Target, the DUF4878 domain-containing protein from Thiorhodococcus drewsii: MMSRIKYGVVSLLMCGLTACSDGPADTAEQFLFELSHCNFENAKKLSTDLTGQMIDVMKMTGFPCDPNAEFEIVEKKIDGYQAVVSFREGTNKDSELQVIHLVKHDGVWKVNEQKR

Starting binder, a nanobody (VHH): QVQLQESGGGLVQAGGSLRLSCAASGSDFDIDLVTWYRQAPGKQREWVATMLGDIPLGYASSVEGRFTLSRDNAKNTVYLQMNSLKPEDTAVYYCNLFADGTLYWGQGTQVTVSS

A model of the two together, with the target as the first chain:
């Protein structure tokens, strides 16, 4: 499986260079990859503390892994310290668009899916 | 305090549809995580589907393409739409909600699919 080549961008997210600066789309893509592959601790590092608590609950309640999961980032909208990223699951462009919400903390975009 | 009510189960013929509801009542709280499980007689409880925030993260392979998660935040209700039902979908279905830092379990609703 050649998935490692497609998803080897973790170092780019933490690069800190202007050309490598972590955008909300990069955070969203990495989060979806880590979570779907049950890399829960890595997904939590990309999340707010409260979203991380939700991930802990997912792990405790038995969320199954999907090592074949793939995601395509379609669009991002940034409004100050908040962002909404649109994506589709799979490689099929007919897949329904979904959204993921992010906030910027200390210069770093974090997934923010808690409703409170 | 939060009260959790499950509904929408029943008897249906194979190929039919049901929509399960998991409603929360009480003061202002928001549902952060929704998980549906099911348990057939004599079997272990199995995961069916999970919604993280607004993201339907996944479905069990046995139900993918047939079951759909949704939510109505105004009614504080989550739904599991079950289409193209098969006899092997017969089980008690449980809703699990994570809201305001607390897990809530429903009592389950029976779904029976006859051939």
């Amino acid at each position: 499986m050649m998935s490692r080549i497609k998803y080897g961008v973790v170092s780019l997210l933490m690069c800190g260079l202007t050309a490598c600066s972590d955008g909300p789309a990069d955070t969203a893509e990495q989060f979806l990859f880590e979570l779907s592959h049950c890399n829960f601790e890595n997904a939590k590092k990309l999340s707010t503390d409260l979203t991380g608590q939700m991930i802990d609950v997912m792990k405790m309640t038995g969320f199954p892994c999907d090592p074949n999961a793939e995601f395509e980032i379609v669009e991002k909208k940034i409004d100050g310290y908040q962002a909404v990223v649109s994506f589709r699951e799979g490689t099929n462009k007919d897949s329904e668009l979904q959204v993921i919400h992010l906030v910027k903390h200390d210069g770093v975009w974090k997934v923010n899916e808690q409703k409170r | 305090q939060v009260q959790l009510q499950e509904s929408g189960g029943g008897l249906v013929q194979a190929g039919g549809s049901l929509r399960l509801s998991c409603a929360a009542s009480g003061s202002d709280f928001d549902i952060d995580l929704v998980t549906w499980y099911r348990q057939a007689p004599g079997k272990q409880r199995e995961w069916v589907a999970t919604m993280l925030g607004d993201i339907p993260l996944g479905y069990a392979s046995s139900v993918e393409g047939r079951f759909t998660l949704s939510r109505d935040n105004a009614k504080n209700t989550v739904y599991l739409q079950m289409n193209s039902l098969k006899p092997e979908d017969t089980a008690v279905y449980y809703c699990n909600l994570f809201a305001d830092g607390t897990l809530y379990w429903g009592q389950g609703t029976q779904v029976t699919v006859s051939s």

The site had two parts. On one side, the target's helical Met54, Val57 and Met58 joined Phe63 in a hydrophobic patch, covered by binder residues from all three CDRs and the framework. On the other, the target's Gln98 and Ile100 lay on a strand near a polar tail, Glu113 to Arg116, which met CDR1 and CDR2.

Numbering is sequential along each chain, without an antibody scheme. Each trial made a substitution in the template, the best design up to that point. The structures were computed rather than measured, so every effect on binding is a prediction too.

## Trial 1: N96K

Carrying N96K, the binder was predicted to bind worse than the template. Asn96 in CDR3 had only grazed the target's Thr61, and lysine found no stable contact. A long, charged side chain may have been costly to accommodate without a partner.

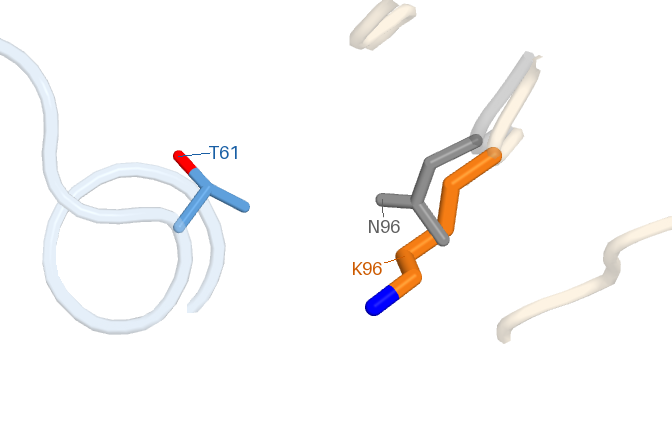
N96K beside the target's Thr61, with the old side chain in gray, the new one in orange and the target residue in blue. These views use one predicted model apiece and draw its polar contacts as dashes; some don't hold up in repeat predictions, and the text doesn't count them.

## Trial 2: D32Y

The D32Y variant was expected to bind far less tightly than the template. Asp32 in CDR1 had rested against the target's Met54 and Gln114 and hydrogen-bonded to the backbone of Lys115. The tyrosine variant could not be placed reliably, so any explanation is tentative, but the ring may have been too large for a spot suited to a short hydrogen-bond acceptor.

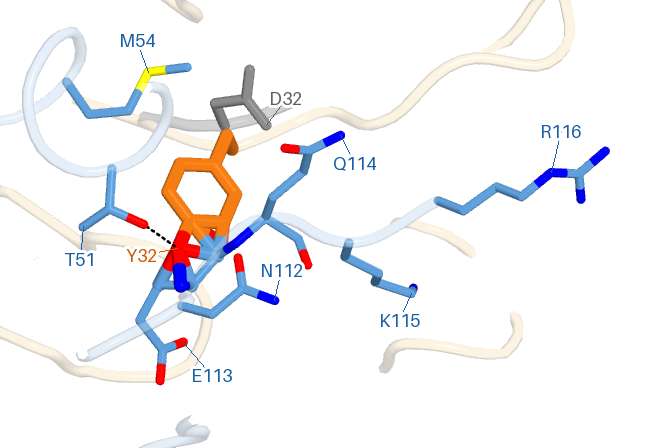
D32Y with the target's Thr51, Met54 and Asn112 through Arg116.

## Trial 3: D30G

The reading on D30G was a probable gain in affinity. Asp30 in CDR1 had leaned on the target's Lys115, whereas glycine formed a backbone-to-backbone hydrogen bond with it. Glycine's flexibility plausibly let the two main chains pair. The binder's Thr50 also gained contact with the target's Met58, and D30G entered the template.

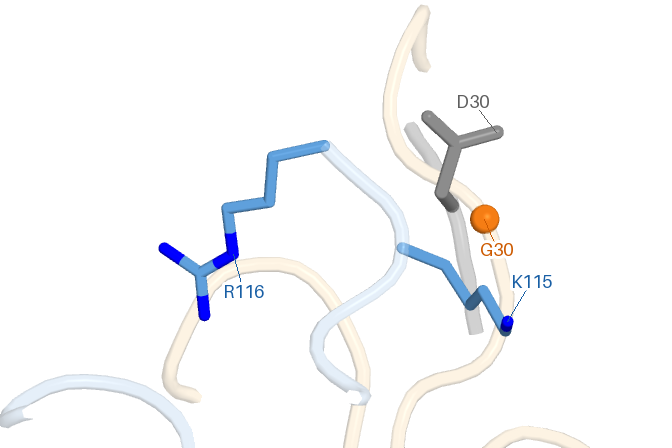
D30G with the target's Lys115 and Arg116.

## Trial 4: L33F

For L33F, predicted binding was much lower than the template's. Leu33 in CDR1 had covered the target's Val57 and Met58. Phenylalanine kept both and added Met54, while the binder's Tyr37 settled against the target's Thr61. These contacts did not explain the loss, though the rigid ring may have fitted the helix poorly.

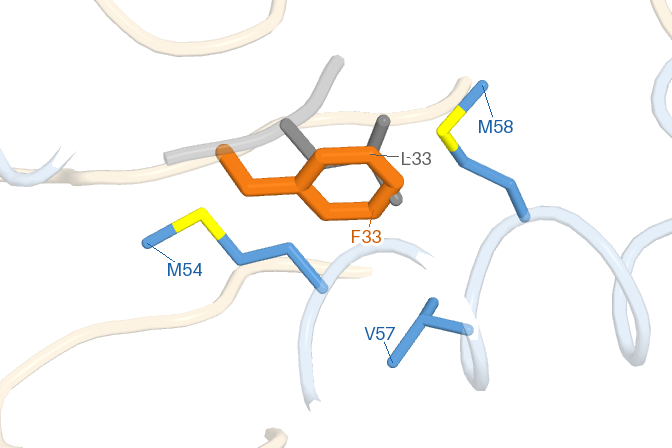
L33F with the target's Met54, Val57 and Met58.

## Trial 5: G53Y

With G53Y, the binder was modelled as binding far worse than the template. Gly53 in CDR2 had lain just within reach of the target's Met54, Glu113 and Lys115, and tyrosine left the binding arrangement uncertain. The loop may have lacked room for a ring, or needed a backbone shape that glycine adopts easily.

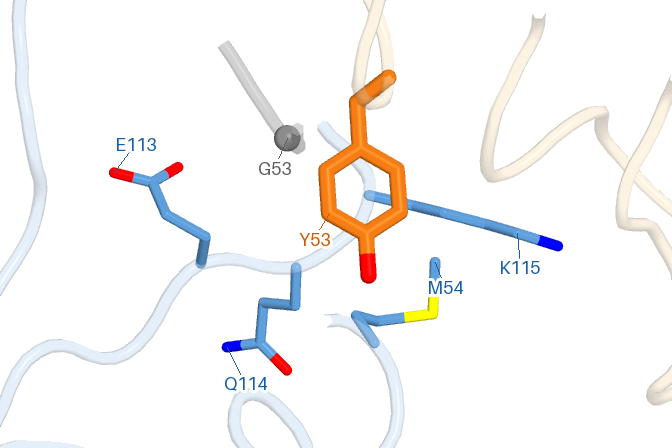
G53Y with the target's Met54, Glu113, Gln114 and Lys115.

## Trial 6: N96S

The N96S variant was expected to bind about as well as the template, and was not adopted. Serine gave up asparagine's faint contact with the target's Thr61 at no evident cost. This suggested that lysine's earlier penalty came from its size or charge.

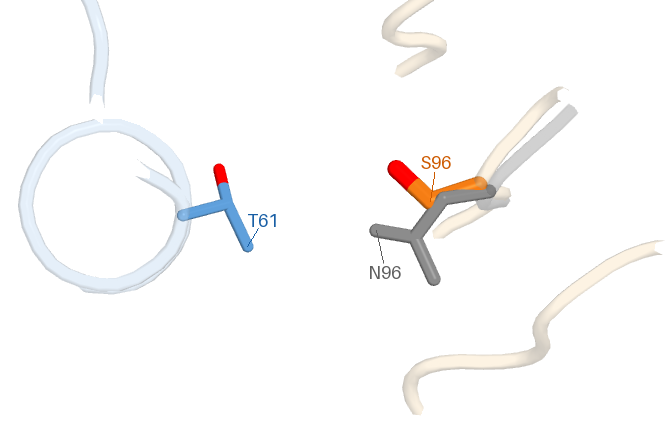
N96S with the target's Thr61.

## Trial 7: I31L

For I31L, the prediction was probably no real difference in affinity. Either isomer at this CDR1 position only brushed the target's Lys115. The binder's Tyr37, Thr50 and Leu103 lost their respective contacts with the target's Thr61 backbone, Met58 and Val57, yet the outcome did not reflect those losses. Ile31 stayed.

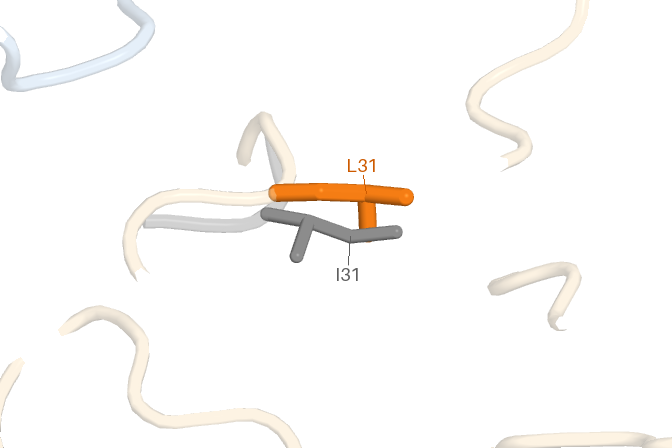
I31L, with no target residue near enough to be drawn.

## Trial 8: L103N

For L103N, computed binding was much lower. Leu103 in CDR3 had lain against the target's Val57, which asparagine scarcely reached. The binder also lost Tyr37's hydrogen bond to the target's Thr61 backbone and Thr50's contact with the target's Phe63. A polar amide was presumably a poor cover for valine's methyl groups.

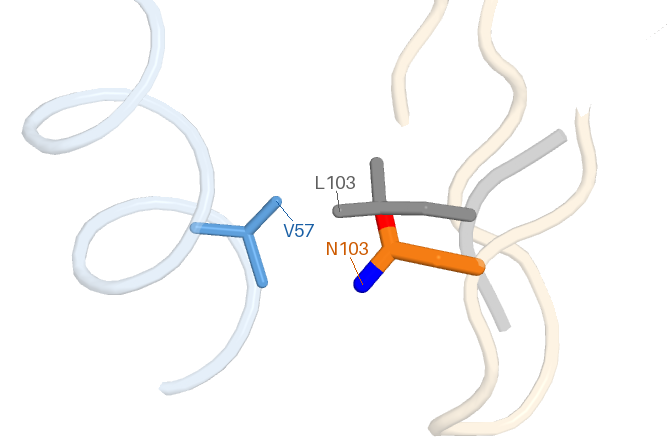
L103N with the target's Val57.

## Trial 9: T50K

Carrying T50K, the binder was predicted to bind far worse than the template. Thr50 in CDR2 had touched the target's Met58 and Phe63. Lysine kept Met58 but exchanged Phe63 for hydrogen bonds to Thr61 and the Gly62 backbone. The binder's Tyr37, Arg71 and Leu103 also lost contacts. The new bonds probably could not repay the cost of bringing a charge into a hydrophobic patch and disturbing its neighbors.

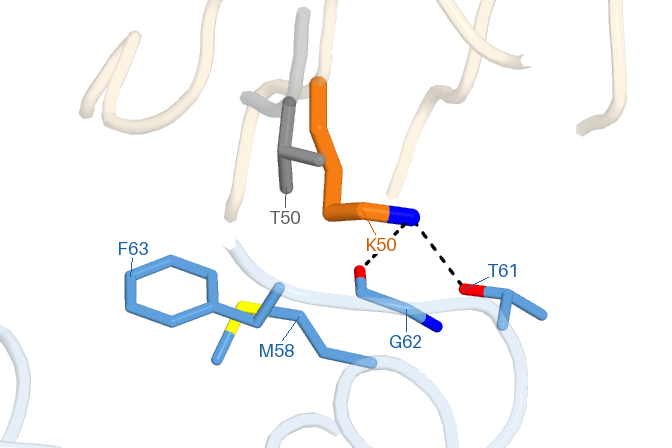
T50K with the target's Met58, Thr61, Gly62 and Phe63.

## Trial 10: L52F

The L52F variant was expected to bind more tightly than the template. Leu52 in CDR2 had contacted the target's Met54, Met58 and Glu113. Phenylalanine let go of Met58, kept the others and reached the target's Phe31, Leu35, Thr51 and Ile55. The ring appeared to fill a largely hydrophobic recess that leucine had left open. The same exchange had fared poorly at binder position 33, a reminder that the value of bulk depends on its surroundings. L52F was carried forward.

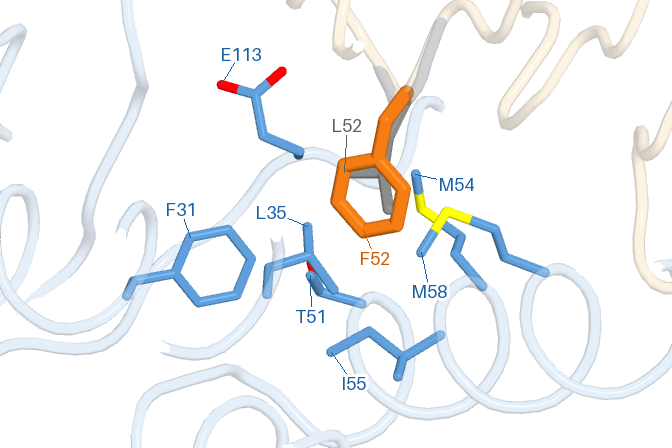
L52F with the target's Phe31, Leu35, Thr51, Met54, Ile55, Met58 and Glu113.

## Trial 11: P56R

The forecast for P56R was a probable gain in affinity. Pro56 in CDR2 had simply rested on the target's Gln98. Arginine kept that contact, added a salt bridge to the target's Glu96 and hydrogen-bonded to Gln98 through its own backbone. Both the positive charge and release from proline's ring may have helped. Although the binder's Thr50 lost touch with the target's Met58, P56R joined the template.

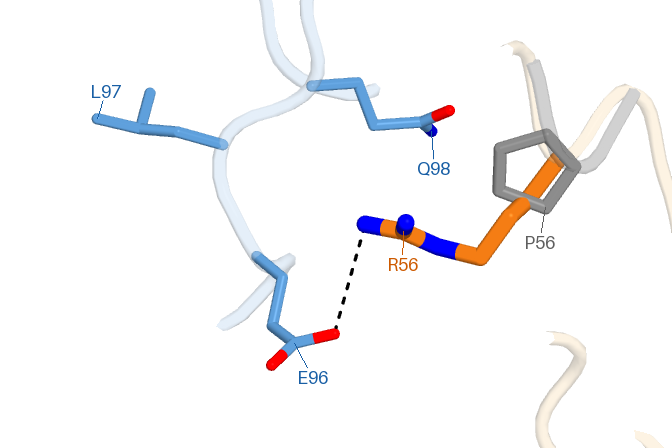
P56R with the target's Glu96, Leu97 and Gln98.

## Trial 12: I55T

For I55T, modelled binding was lower. The binder's Ile55, in CDR2, had nestled among the target's Leu32, Phe87, Ile100 and Glu113. Threonine replaced this packing with a hydrogen bond to the target's Val99 backbone, while the binder's Phe98 gained contact with the target's Gln53. The lost hydrophobic burial seemed to outweigh both additions.

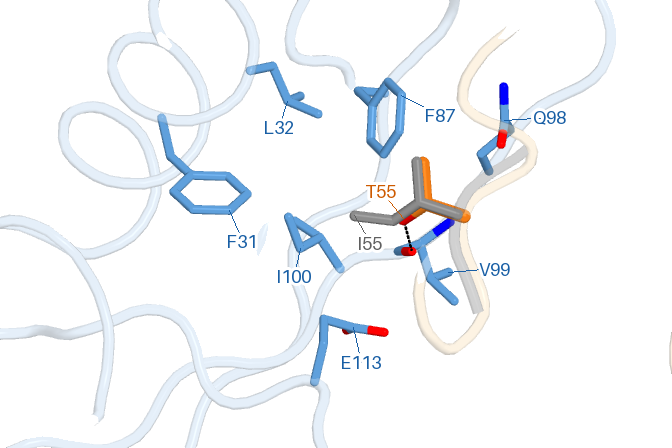
I55T among target residues including Leu32, Phe87, Val99, Ile100 and Glu113.

## Trial 13: G101T

With G101T, the binder was predicted to bind much like the template. Gly101 in CDR3 had hardly met the target's Arg116. Threonine made fuller contact, and the binder's Thr50 regained the target's Met58. Touching a terminal, probably mobile residue may have been worth little, and glycine was retained.

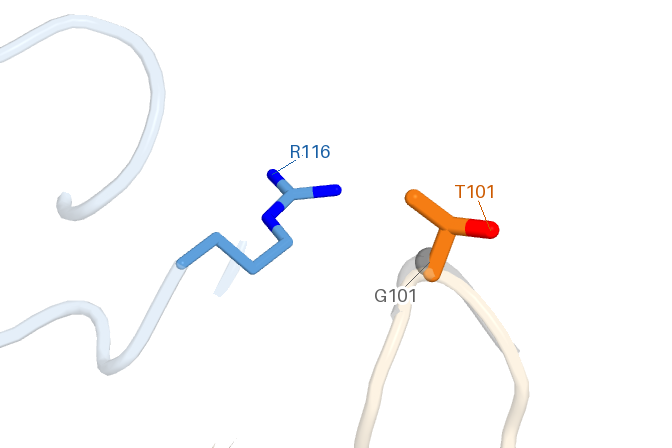
G101T with the target's Arg116.

## Trial 14: N96T

The N96T variant was expected to hold the target about as tightly as the template did. Like serine, threonine had no lasting contact to replace asparagine's light touch on the target's Thr61. Small, neutral polar residues seemed interchangeable here, and Asn96 remained.

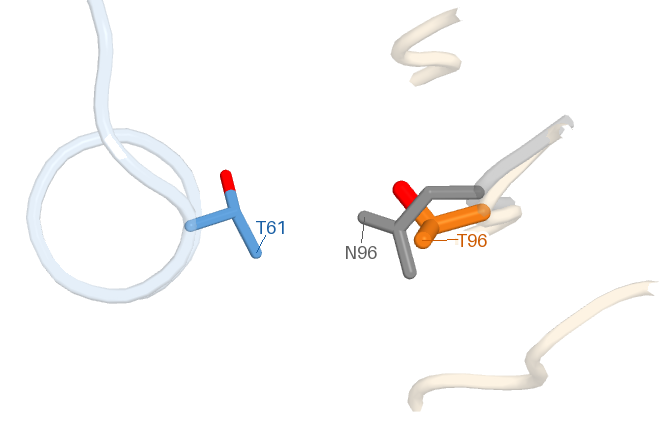
N96T with the target's Thr61.

## Trial 15: I55V

The computed reading on I55V was probably no real change in affinity. Valine lost isoleucine's contacts with the target's Leu32 and Glu113 but kept Phe87 and Ile100, and the binder's Arg56 gained a hydrogen bond to the target's Leu97 backbone. Valine and threonine are similar in shape, so their different outcomes suggested that nonpolar character mattered more than exact size. The template kept isoleucine.

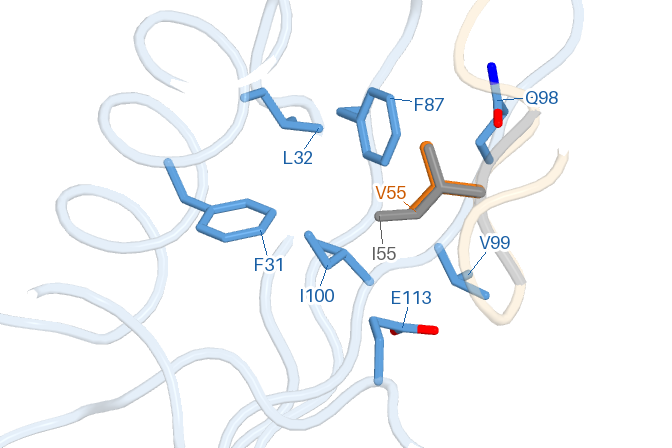
I55V among target residues including Leu32, Phe87, Ile100 and Glu113.

## Trial 16: L103F

For L103F, predicted binding was lower. Like leucine, phenylalanine lay against the target's Val57. The binder's Thr50 shifted from the target's Phe63 to Met58, its Trp47 reached the target's Gly62, and its Asp100 formed a salt bridge with the target's Arg116. These contacts gave no clear reason for the loss. Taken with L103N, the result hinted that both leucine's hydrophobicity and its shape mattered.

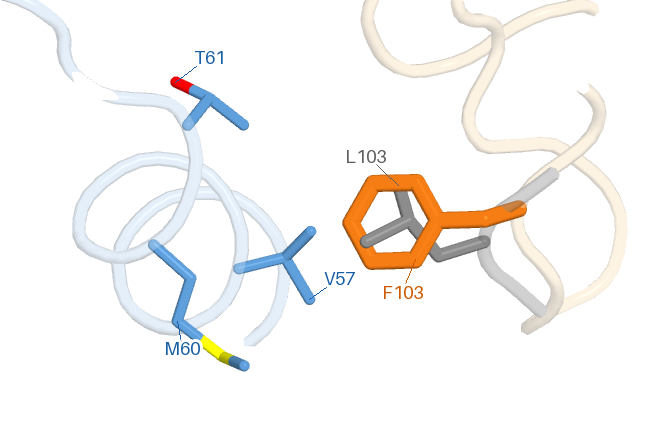
L103F with the target's Val57, Met60 and Thr61.

## The final design

The best design carried D30G, L52F and P56R. It was predicted to bind far better than the starting nanobody, with a confidently modelled interface.

Final sequence: QVQLQESGGGLVQAGGSLRLSCAASGSDFGIDLVTWYRQAPGKQREWVATMFGDIRLGYASSVEGRFTLSRDNAKNTVYLQMNSLKPEDTAVYYCNLFADGTLYWGQGTQVTVSS

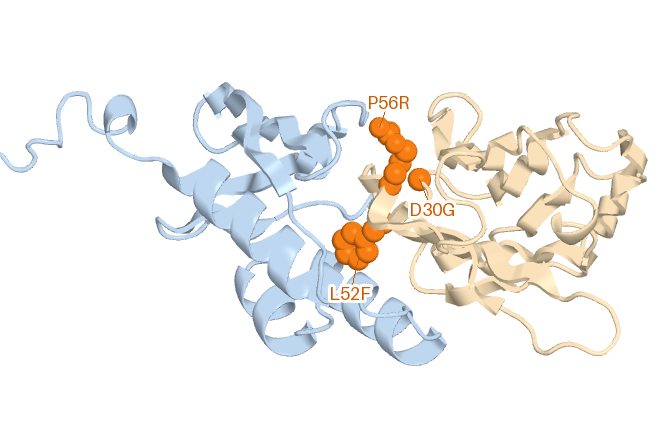
The whole final complex, with the target in pale blue, the binder in pale orange and the substitutions D30G, L52F and P56R as orange spheres.

## What the target wants from a binder

The predictions favored a hydrophobic center matched closely to the target's shape. In CDR2, this meant an aromatic ring at position 52, reaching the target's Phe31 and Leu35, and isoleucine or valine at 55, against the target's Phe87 and Ile100. Over the target's Val57, leucine was preferred at binder positions 33 and 103. The binder's Trp47, Leu57 and Phe98 completed the hydrophobic cover, though they were never varied.

Around that center, the predictions favored specific polar pairings: the binder's Gly30 and Asp32 hydrogen-bonding to the backbone of the target's Lys115, and its Arg56 engaging the target's Glu96 and Gln98. Binder positions 31, 96 and 101 tolerated modest substitutions without benefit.

The changes to avoid, by these predictions, were aromatic bulk at binder positions 32, 33, 53 and 103, lysine at 50 or 96, and polar side chains at 55 or 103. Extra contacts alone were an unreliable guide, and seemed to help only where a residue's size and polarity suited its surroundings.